Substitutions in a minibinder against a Paenibacillus NIPSNAP domain-containing protein

The starting design was a helical minibinder of 91 residues that laid helices 1 and 4 across the strands of its target, a NIPSNAP domain-containing protein from Paenibacillus.

Target sequence: MSMVFVEYKIAESRREGYLAWAGKLQEDPRVEVYEGEGQPNLFVEVWRGLPGAAVEGFHAVREGRSPQPDLPQPWRELPSFVEGGMPKIRIWAFRKVK

Starting design: SEKDEELIKFIIRVMSIHWAVDENANNDDEIKYYKRRLKKVIDEAVESFPDDEDVKEIKKLFDENADKMDKEGLLDFMKDMMPKLVNLIDQ

Structure prediction before any mutation:
């Protein structure tokens, strides 16, 4: 089981569309989205219960590699909202030790 | 759980500081500012989890070494503390 945190800053001009997108993303029960306190437009997706192979899907999108089958369809659109695009999407992946 | 949600909030605050240091901090005064922000987060985590050995060790190490940290040292410290915080989550 992996926890994955996906961090990025949203372009202000795209905030409204992002929030609608994030609402749709959160139909997946494995993810919740948070906005930074005192840091507007800085968002973190918190993913729980992902198989280890799904982690590579997040890295592949961030690095501009081919779409991965383990990602939810809406996630592929994320770079279009992000200030600075794909290179500015940060991924923190952790495996629960116990 | 309510404990897990609180831990996630601390983790996100550390990630936000890490992002800001990596992206925006260009001089010693900015690094000092982000050290103060991180210290506040660490101190609040100790208040919330006063009996947790990992949280206590994070505070001890930060307080002992913060003055000597440059940008890369501060980024590495935040990166190293993250697994310890995540390990406290039941999932």
């Amino acid at each position: 089981m992996s926890m994955v945190f996906v961090e990025y800053k949203i372009a202000e001009s795209r905030r409204e569309g992002y929030l609608a997108w994030a609402g749709k993303l959160q139909e997946d029960p494995r993810v919740e989205v948070y906005e930074g306190e005192g840091q507007p437009n800085l968002f973190v997706e918190v993913w729980r219960g992902l198989p280890g192979a799904a982690v590579e899907g997040f890295h592949a999108v961030r690095e501009g590699r081919s779409p991965q089958p383990d990602l939810p369809q809406p996630w592929r659109e994320l770079p279009s909202f992000v200030e600075g695009g794909m290179p500015k999407i940060r991924i923190w992946a952790f495996r629960k030790v116990k | 759980s309510e404990k897990d949600e609180e831990l996630i909030k601390f983790i996100i605050r550390v990630m936000s500081i890490h992002w800001a240091v990596d992206e925006n901090a260009n001089n010693d005064d900015e690094i000092k500012y982000y050290k103060r922000r991180l210290k506040k987060v660490i101190d609040e985590a100790v208040e919330s989890f006063p009996d947790d050995e990992d949280v206590k060790e994070i505070k001890k190490l930060f307080d002992e070494n913060a003055d000597k940290m440059d940008k890369e040292g501060l980024l590495d410290f935040m990166k190293d503390m993250m697994p310890k915080l995540v390990n406290l989550i039941d999932q």

On binder helix 1, I8, I11, I12 and M15 covered a hydrophobic patch formed by target F5, Y34, V44, V46 and W92, while binder W19, D22 and E23 gathered around target R90. Helix 4 rested mainly on target F94. All structures and outcomes here were computed, and none was measured. Each design was made from the best one so far, called the parent.

The first substitution, D4Y, replaced a helix 1 aspartate that grazed target R48. Computed binding stayed about level. The tyrosine leaned on R48 and hydrogen-bonded to target E32, but these added contacts brought no clear benefit, and it was not kept.

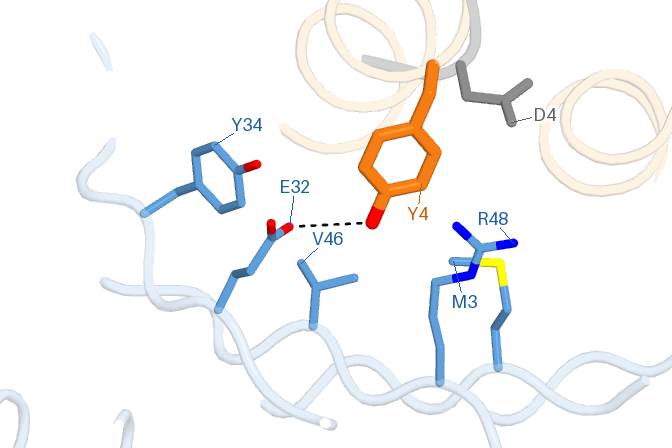
D4Y, with the old side chain in gray, the new one in orange and target residues, including E32 and R48, in blue. In every panel, a dashed line is a polar contact in that particular model; the description keeps to bonds found in a majority of the models.

I8T put a polar side chain where isoleucine had touched target Y34 and V46. Predicted affinity hardly moved, and the parent stood. Threonine retained those contacts and hydrogen-bonded to target R48, perhaps offsetting its smaller nonpolar surface.

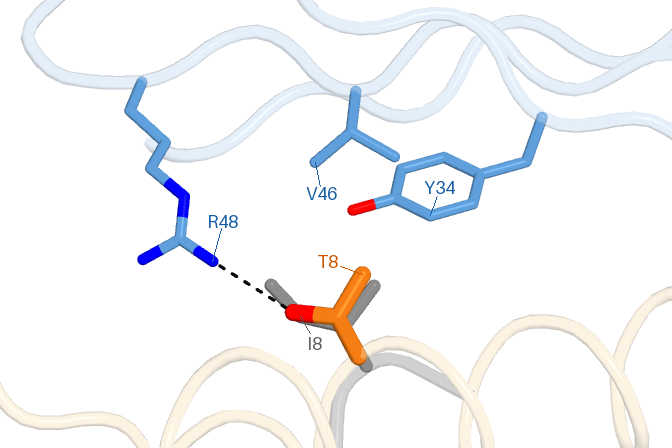
I8T beside target Y34, V46 and R48.

D4N+H18Y+R37V changed a histidine resting on target W92, along with binder D4 and R37, which skimmed target R48 and Q39, respectively. This design came out behind in the prediction. Binder Y18 reached target R90 as well as W92, binder N4 remained marginal, and V37 had no lasting contact. These contacts did not explain the decline.

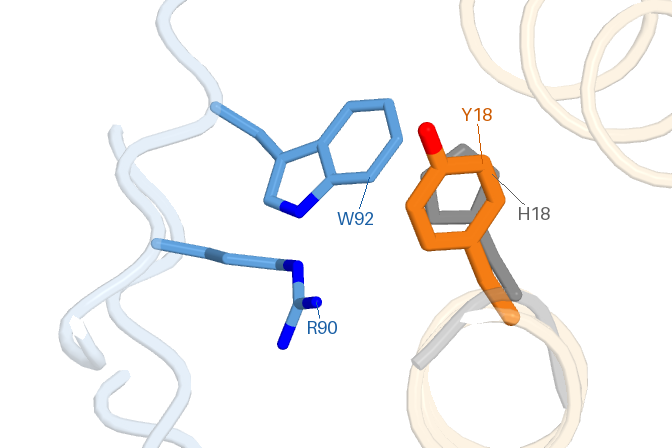
H18Y beside target R90 and W92.

S16V replaced a helix 1 serine that only brushed target E7, Q39 and L42. Computed binding went up, and this design became the parent. Valine settled against Q39 and L42, probably because its branched, nonpolar side chain filled space that serine had left open.

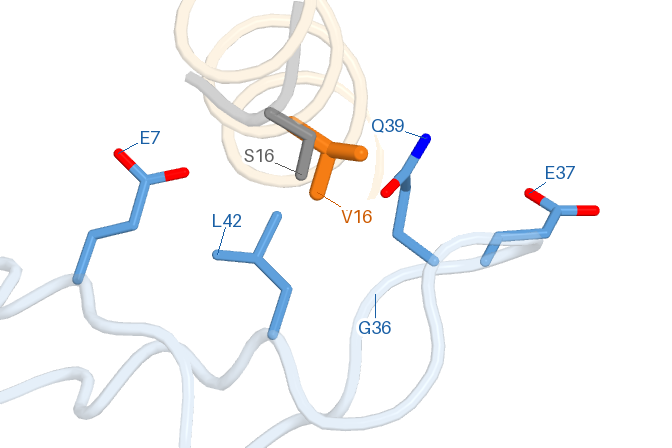
S16V among target E7, Q39 and L42.

H18R exchanged the histidine on target W92 for a longer, positively charged residue. The substitution was computed to be unfavorable. Arginine still lay against W92 but brought its charge close to target R90, suggesting repulsion.

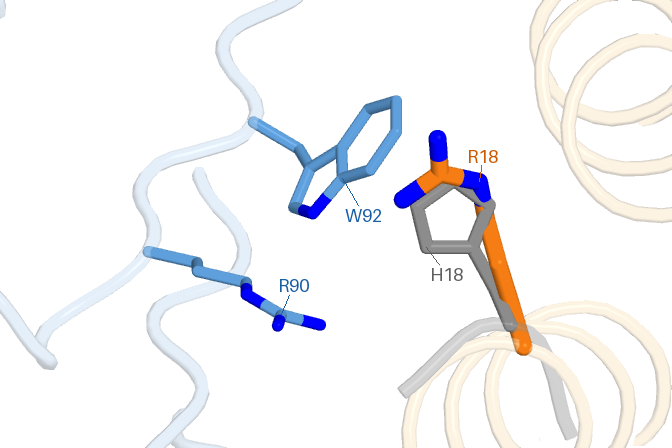
H18R with target R90 and W92.

W19H altered the tryptophan that spanned target E7, K9, Q39, L42 and R90. Predicted affinity fell. Histidine touched and hydrogen-bonded to E7 and R90 but no longer reached the others. The polar bonds apparently could not replace the broad coverage of the larger ring.

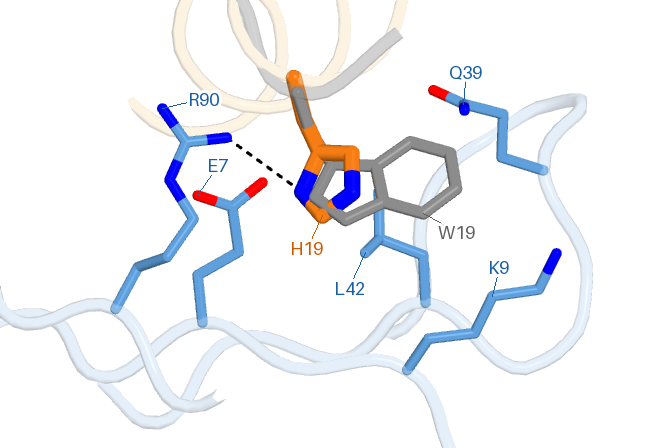
W19H among target E7, K9, Q39, L42 and R90.

H18R+W19H+D90G combined the preceding two substitutions, near target W92 and R90, with removal of a loop aspartate that lightly met target R48 and K96. Computed binding went down. Binder R18 formed a salt bridge with target E7 but stayed near the like charge of target R90, and binder D22 lost its bridge to that arginine. Binder H19 covered only target E7 and L42, and the glycine made no stable contact. Both reduced coverage and disturbed charge pairing may have contributed.

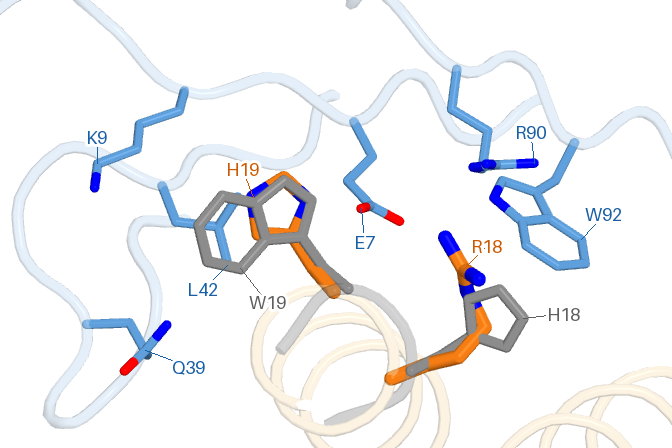
W19H and H18R near target E7, L42, R90 and W92.

E6Q neutralized a helix 1 glutamate with no persistent target contact. The prediction was essentially unchanged, and the parent was retained. Glutamine also stayed clear of the target, which probably explained the indifference.

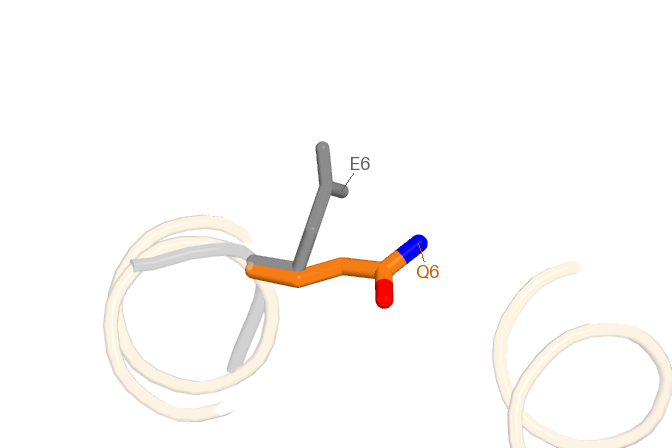
E6Q, with no target residue near enough to be drawn.

W19V+E23D+Q91E changed the broadly contacting tryptophan, the glutamate that bridged target K88 and R90, and the terminal glutamine that grazed target K96. Predicted affinity fell sharply. Valine reached only target E7 and R90, and the shorter aspartate paired with R90 alone. A new salt bridge from binder E91 to target R48 accompanied the loss of the one from binder D4. Shrinking positions 19 and 23 was the likely cost, although their shares could not be separated.

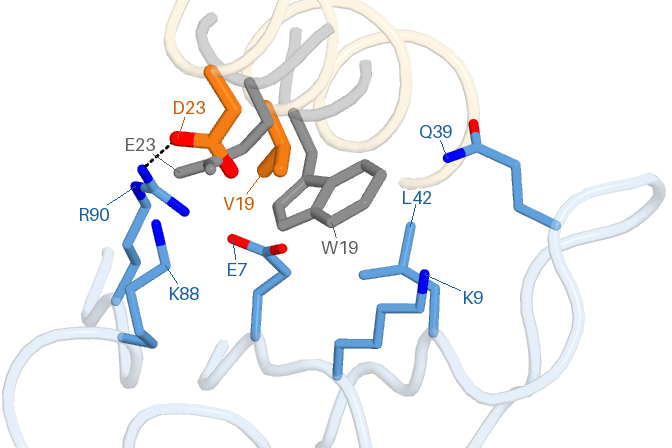
W19V and E23D near target E7, L42, K88 and R90.

V16S+P83Y+Q91V replaced the valine on target Q39 and L42, a helix 4 proline on target F94, and the glutamine near target K96. The combination was computed to be unfavorable. Serine hydrogen-bonded to Q39, tyrosine stayed on F94, and the new valine met target M3, while binder M82 lost touch with F94. Given the earlier S16V result, the return to serine probably contributed.

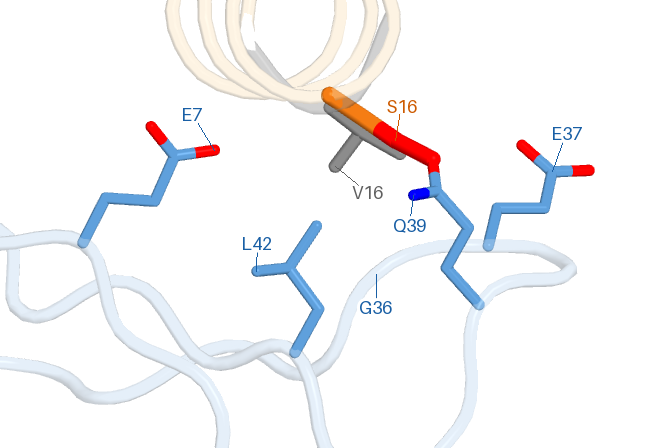
V16S beside target Q39 and L42.

I12V+I17L+A20V lay entirely in helix 1, where I12 touched target Y34 and V44, binder I17 had no regular contact, and A20 just reached target Q39. The design came out ahead in the prediction and became the parent. Binder V12 kept the isoleucine's partners, L17 remained off the interface, and V20 sat more fully against target Q39. Binder W19 also gained contact with target Y8. Better filling at position 20 was a plausible cause, but no substitution was tested alone.

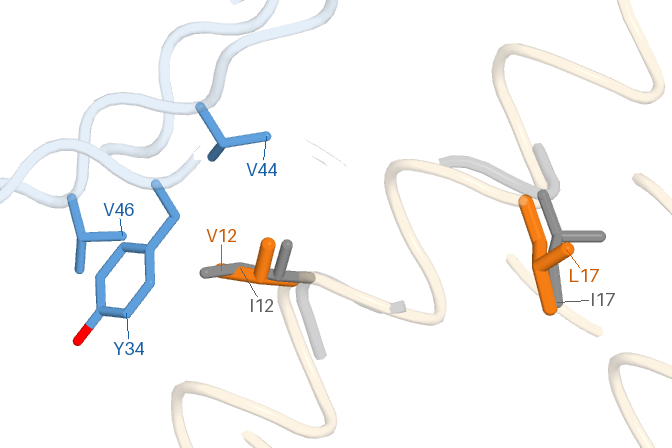
I12V and I17L, with target Y34, V44 and V46.

V12Y+E23R+D90S changed the valine on target Y34 and V44, the glutamate paired with target K88 and R90, and an aspartate loosely touching target M1 and K96. Computed binding dropped steeply, and no reliable bound arrangement emerged. The new contacts were therefore unknown, though crowding by tyrosine and repulsion of arginine by the basic patch were both plausible.

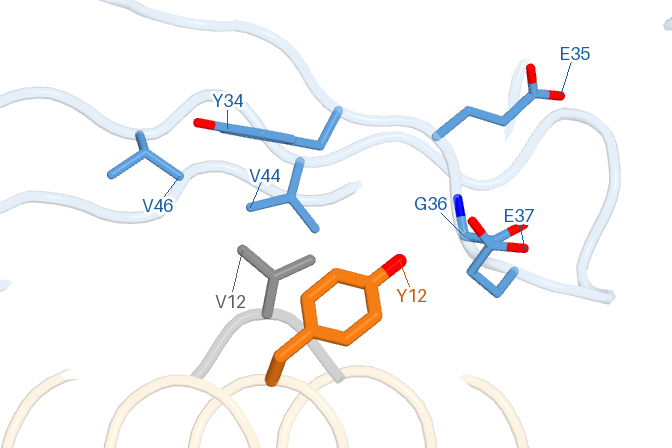
V12Y near target Y34, G36 and V44.

V20I+E23L+L88F enlarged the valine on target Q39, removed the acid facing target K88 and R90, and replaced a leucine that skimmed target K96. It came out far behind in the prediction. Isoleucine stayed on Q39 and phenylalanine had no consistent partner, while binder L23 merely grazed target R90. The missing salt bridges offered the simplest explanation.

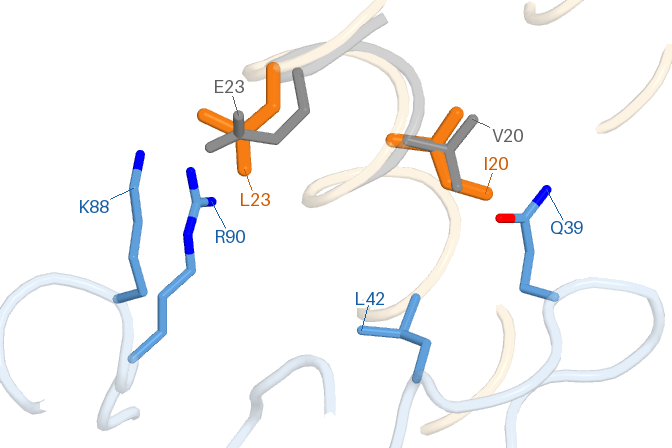
V20I and E23L with target Q39, L42, K88 and R90.

I11V trimmed the isoleucine lying against target F5. Predicted affinity held roughly steady, and I11 was kept. Valine still reached F5, suggesting that a slightly smaller hydrophobic residue sufficed there.

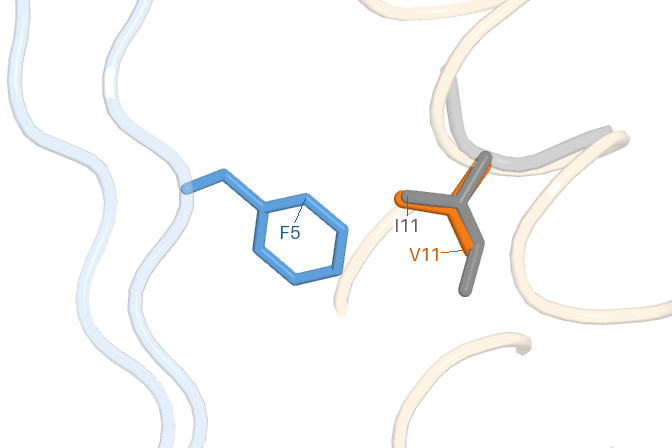
I11V against target F5.

I11F+E23L+Q91Y altered the same isoleucine on target F5, the glutamate bridging target K88 and R90, and the glutamine beside target K96. It was computed to be strongly unfavorable. Phenylalanine touched target F5 and F94, and tyrosine lay along target M1, S2, M3 and K96, hydrogen-bonding to the backbone of F94 and K96. Despite these additions, binder L23 again made no salt bridges, which pointed to position 23 without isolating it.

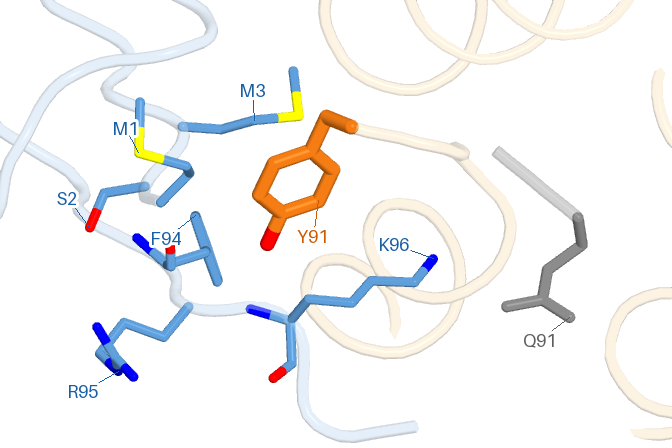
Q91Y near target M1, S2, M3, F94 and K96, with the old binder laid onto the new pose.

V16Y+D22Y+I89D replaced the valine against target G36, Q39 and L42, the aspartate paired with target R90, and a loop isoleucine that touched target M3 and made a backbone hydrogen bond to K96. Predicted affinity fell greatly, and the binder could not be placed with confidence. Excess bulk, a lost charge pair or an acid at a hydrophobic contact could each have been responsible.

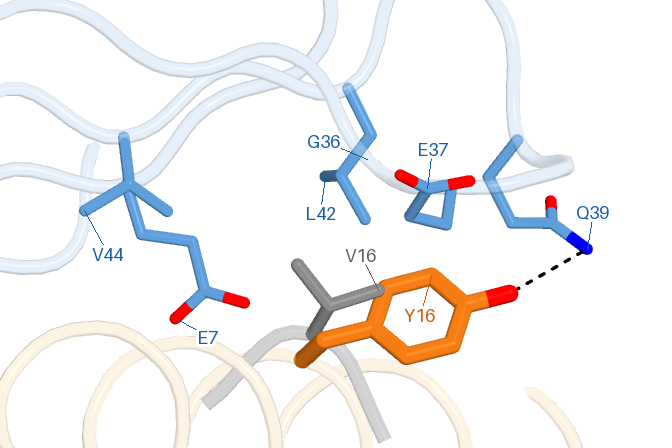
V16Y among target G36, Q39 and L42.

S48K added a positive charge in helix 2, where serine had no sustained contact with the target. Computed binding was much the same, so the parent remained. Lysine likewise found no partner, consistent with a position outside the interface.

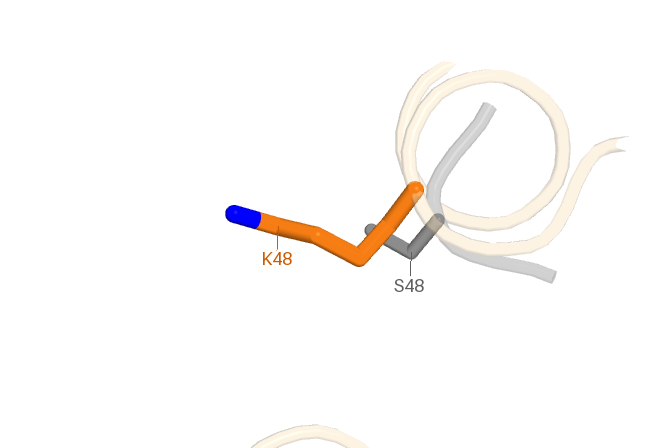
S48K, with no target residue within drawing range.

V16I+D22N+V86N changed the valine on target G36, Q39 and L42, the aspartate bridging target R90, and a helix 4 valine on target F5 and F94. Computed binding went down markedly. Isoleucine preserved the contacts at position 16, but binder N22 lost hold of target R90, and binder N86 retained only target F94. The lost salt bridge and thinner hydrophobic cover were the likelier causes.

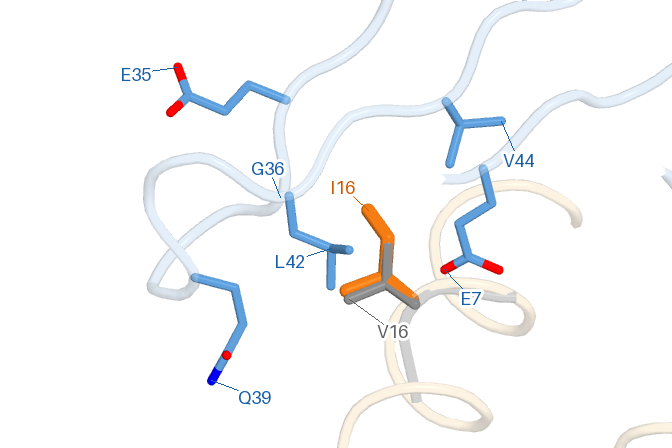
V16I beside target G36, Q39 and L42.

The best design overall was I12V+S16V+I17L+A20V. It came out far ahead of the starting design in the prediction, and its interface was modelled with confidence.

Final design: SEKDEELIKFIVRVMVLHWVVDENANNDDEIKYYKRRLKKVIDEAVESFPDDEDVKEIKKLFDENADKMDKEGLLDFMKDMMPKLVNLIDQ

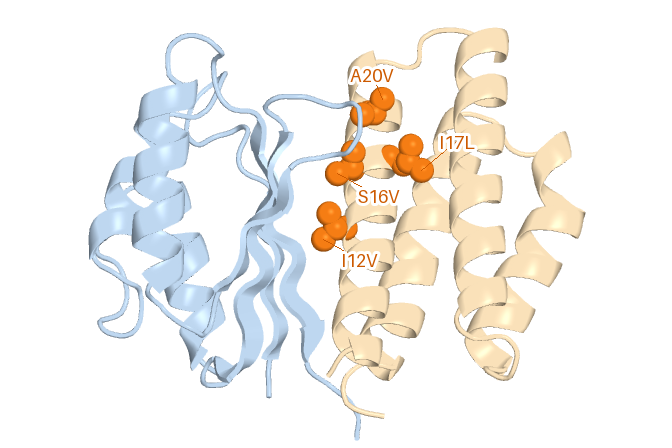
The final complex, with the target in pale blue, the binder in pale orange and side chains that differ from the start as orange spheres.

Overall, the predictions favored nonpolar side chains at binder positions 8, 11, 12 and 15 over target F5, Y34, V44, V46 and W92, although threonine was tolerated at 8. Binder M82, P83 and V86 extended this cover across target F94, and binder I89 met target M3. Near target Q39 and L42, valine was preferred to serine at 16, the only gain traced to a single substitution, and valine at 20 possibly helped too. Around target R90, the predictions favored a broad tryptophan at 19, histidine at 18, and acids at 22 and 23, with glutamate at 23 long enough to reach target K88 as well.

The predictions argued against a smaller residue at 19 or arginine at 18. Less directly, because the evidence came from combined substitutions, they also argued against removing either acid, placing tyrosine at 12 or 16, or making 86 or 89 polar. Changes away from the interface and extra contacts near the binder's ends brought no evident gain in predicted affinity.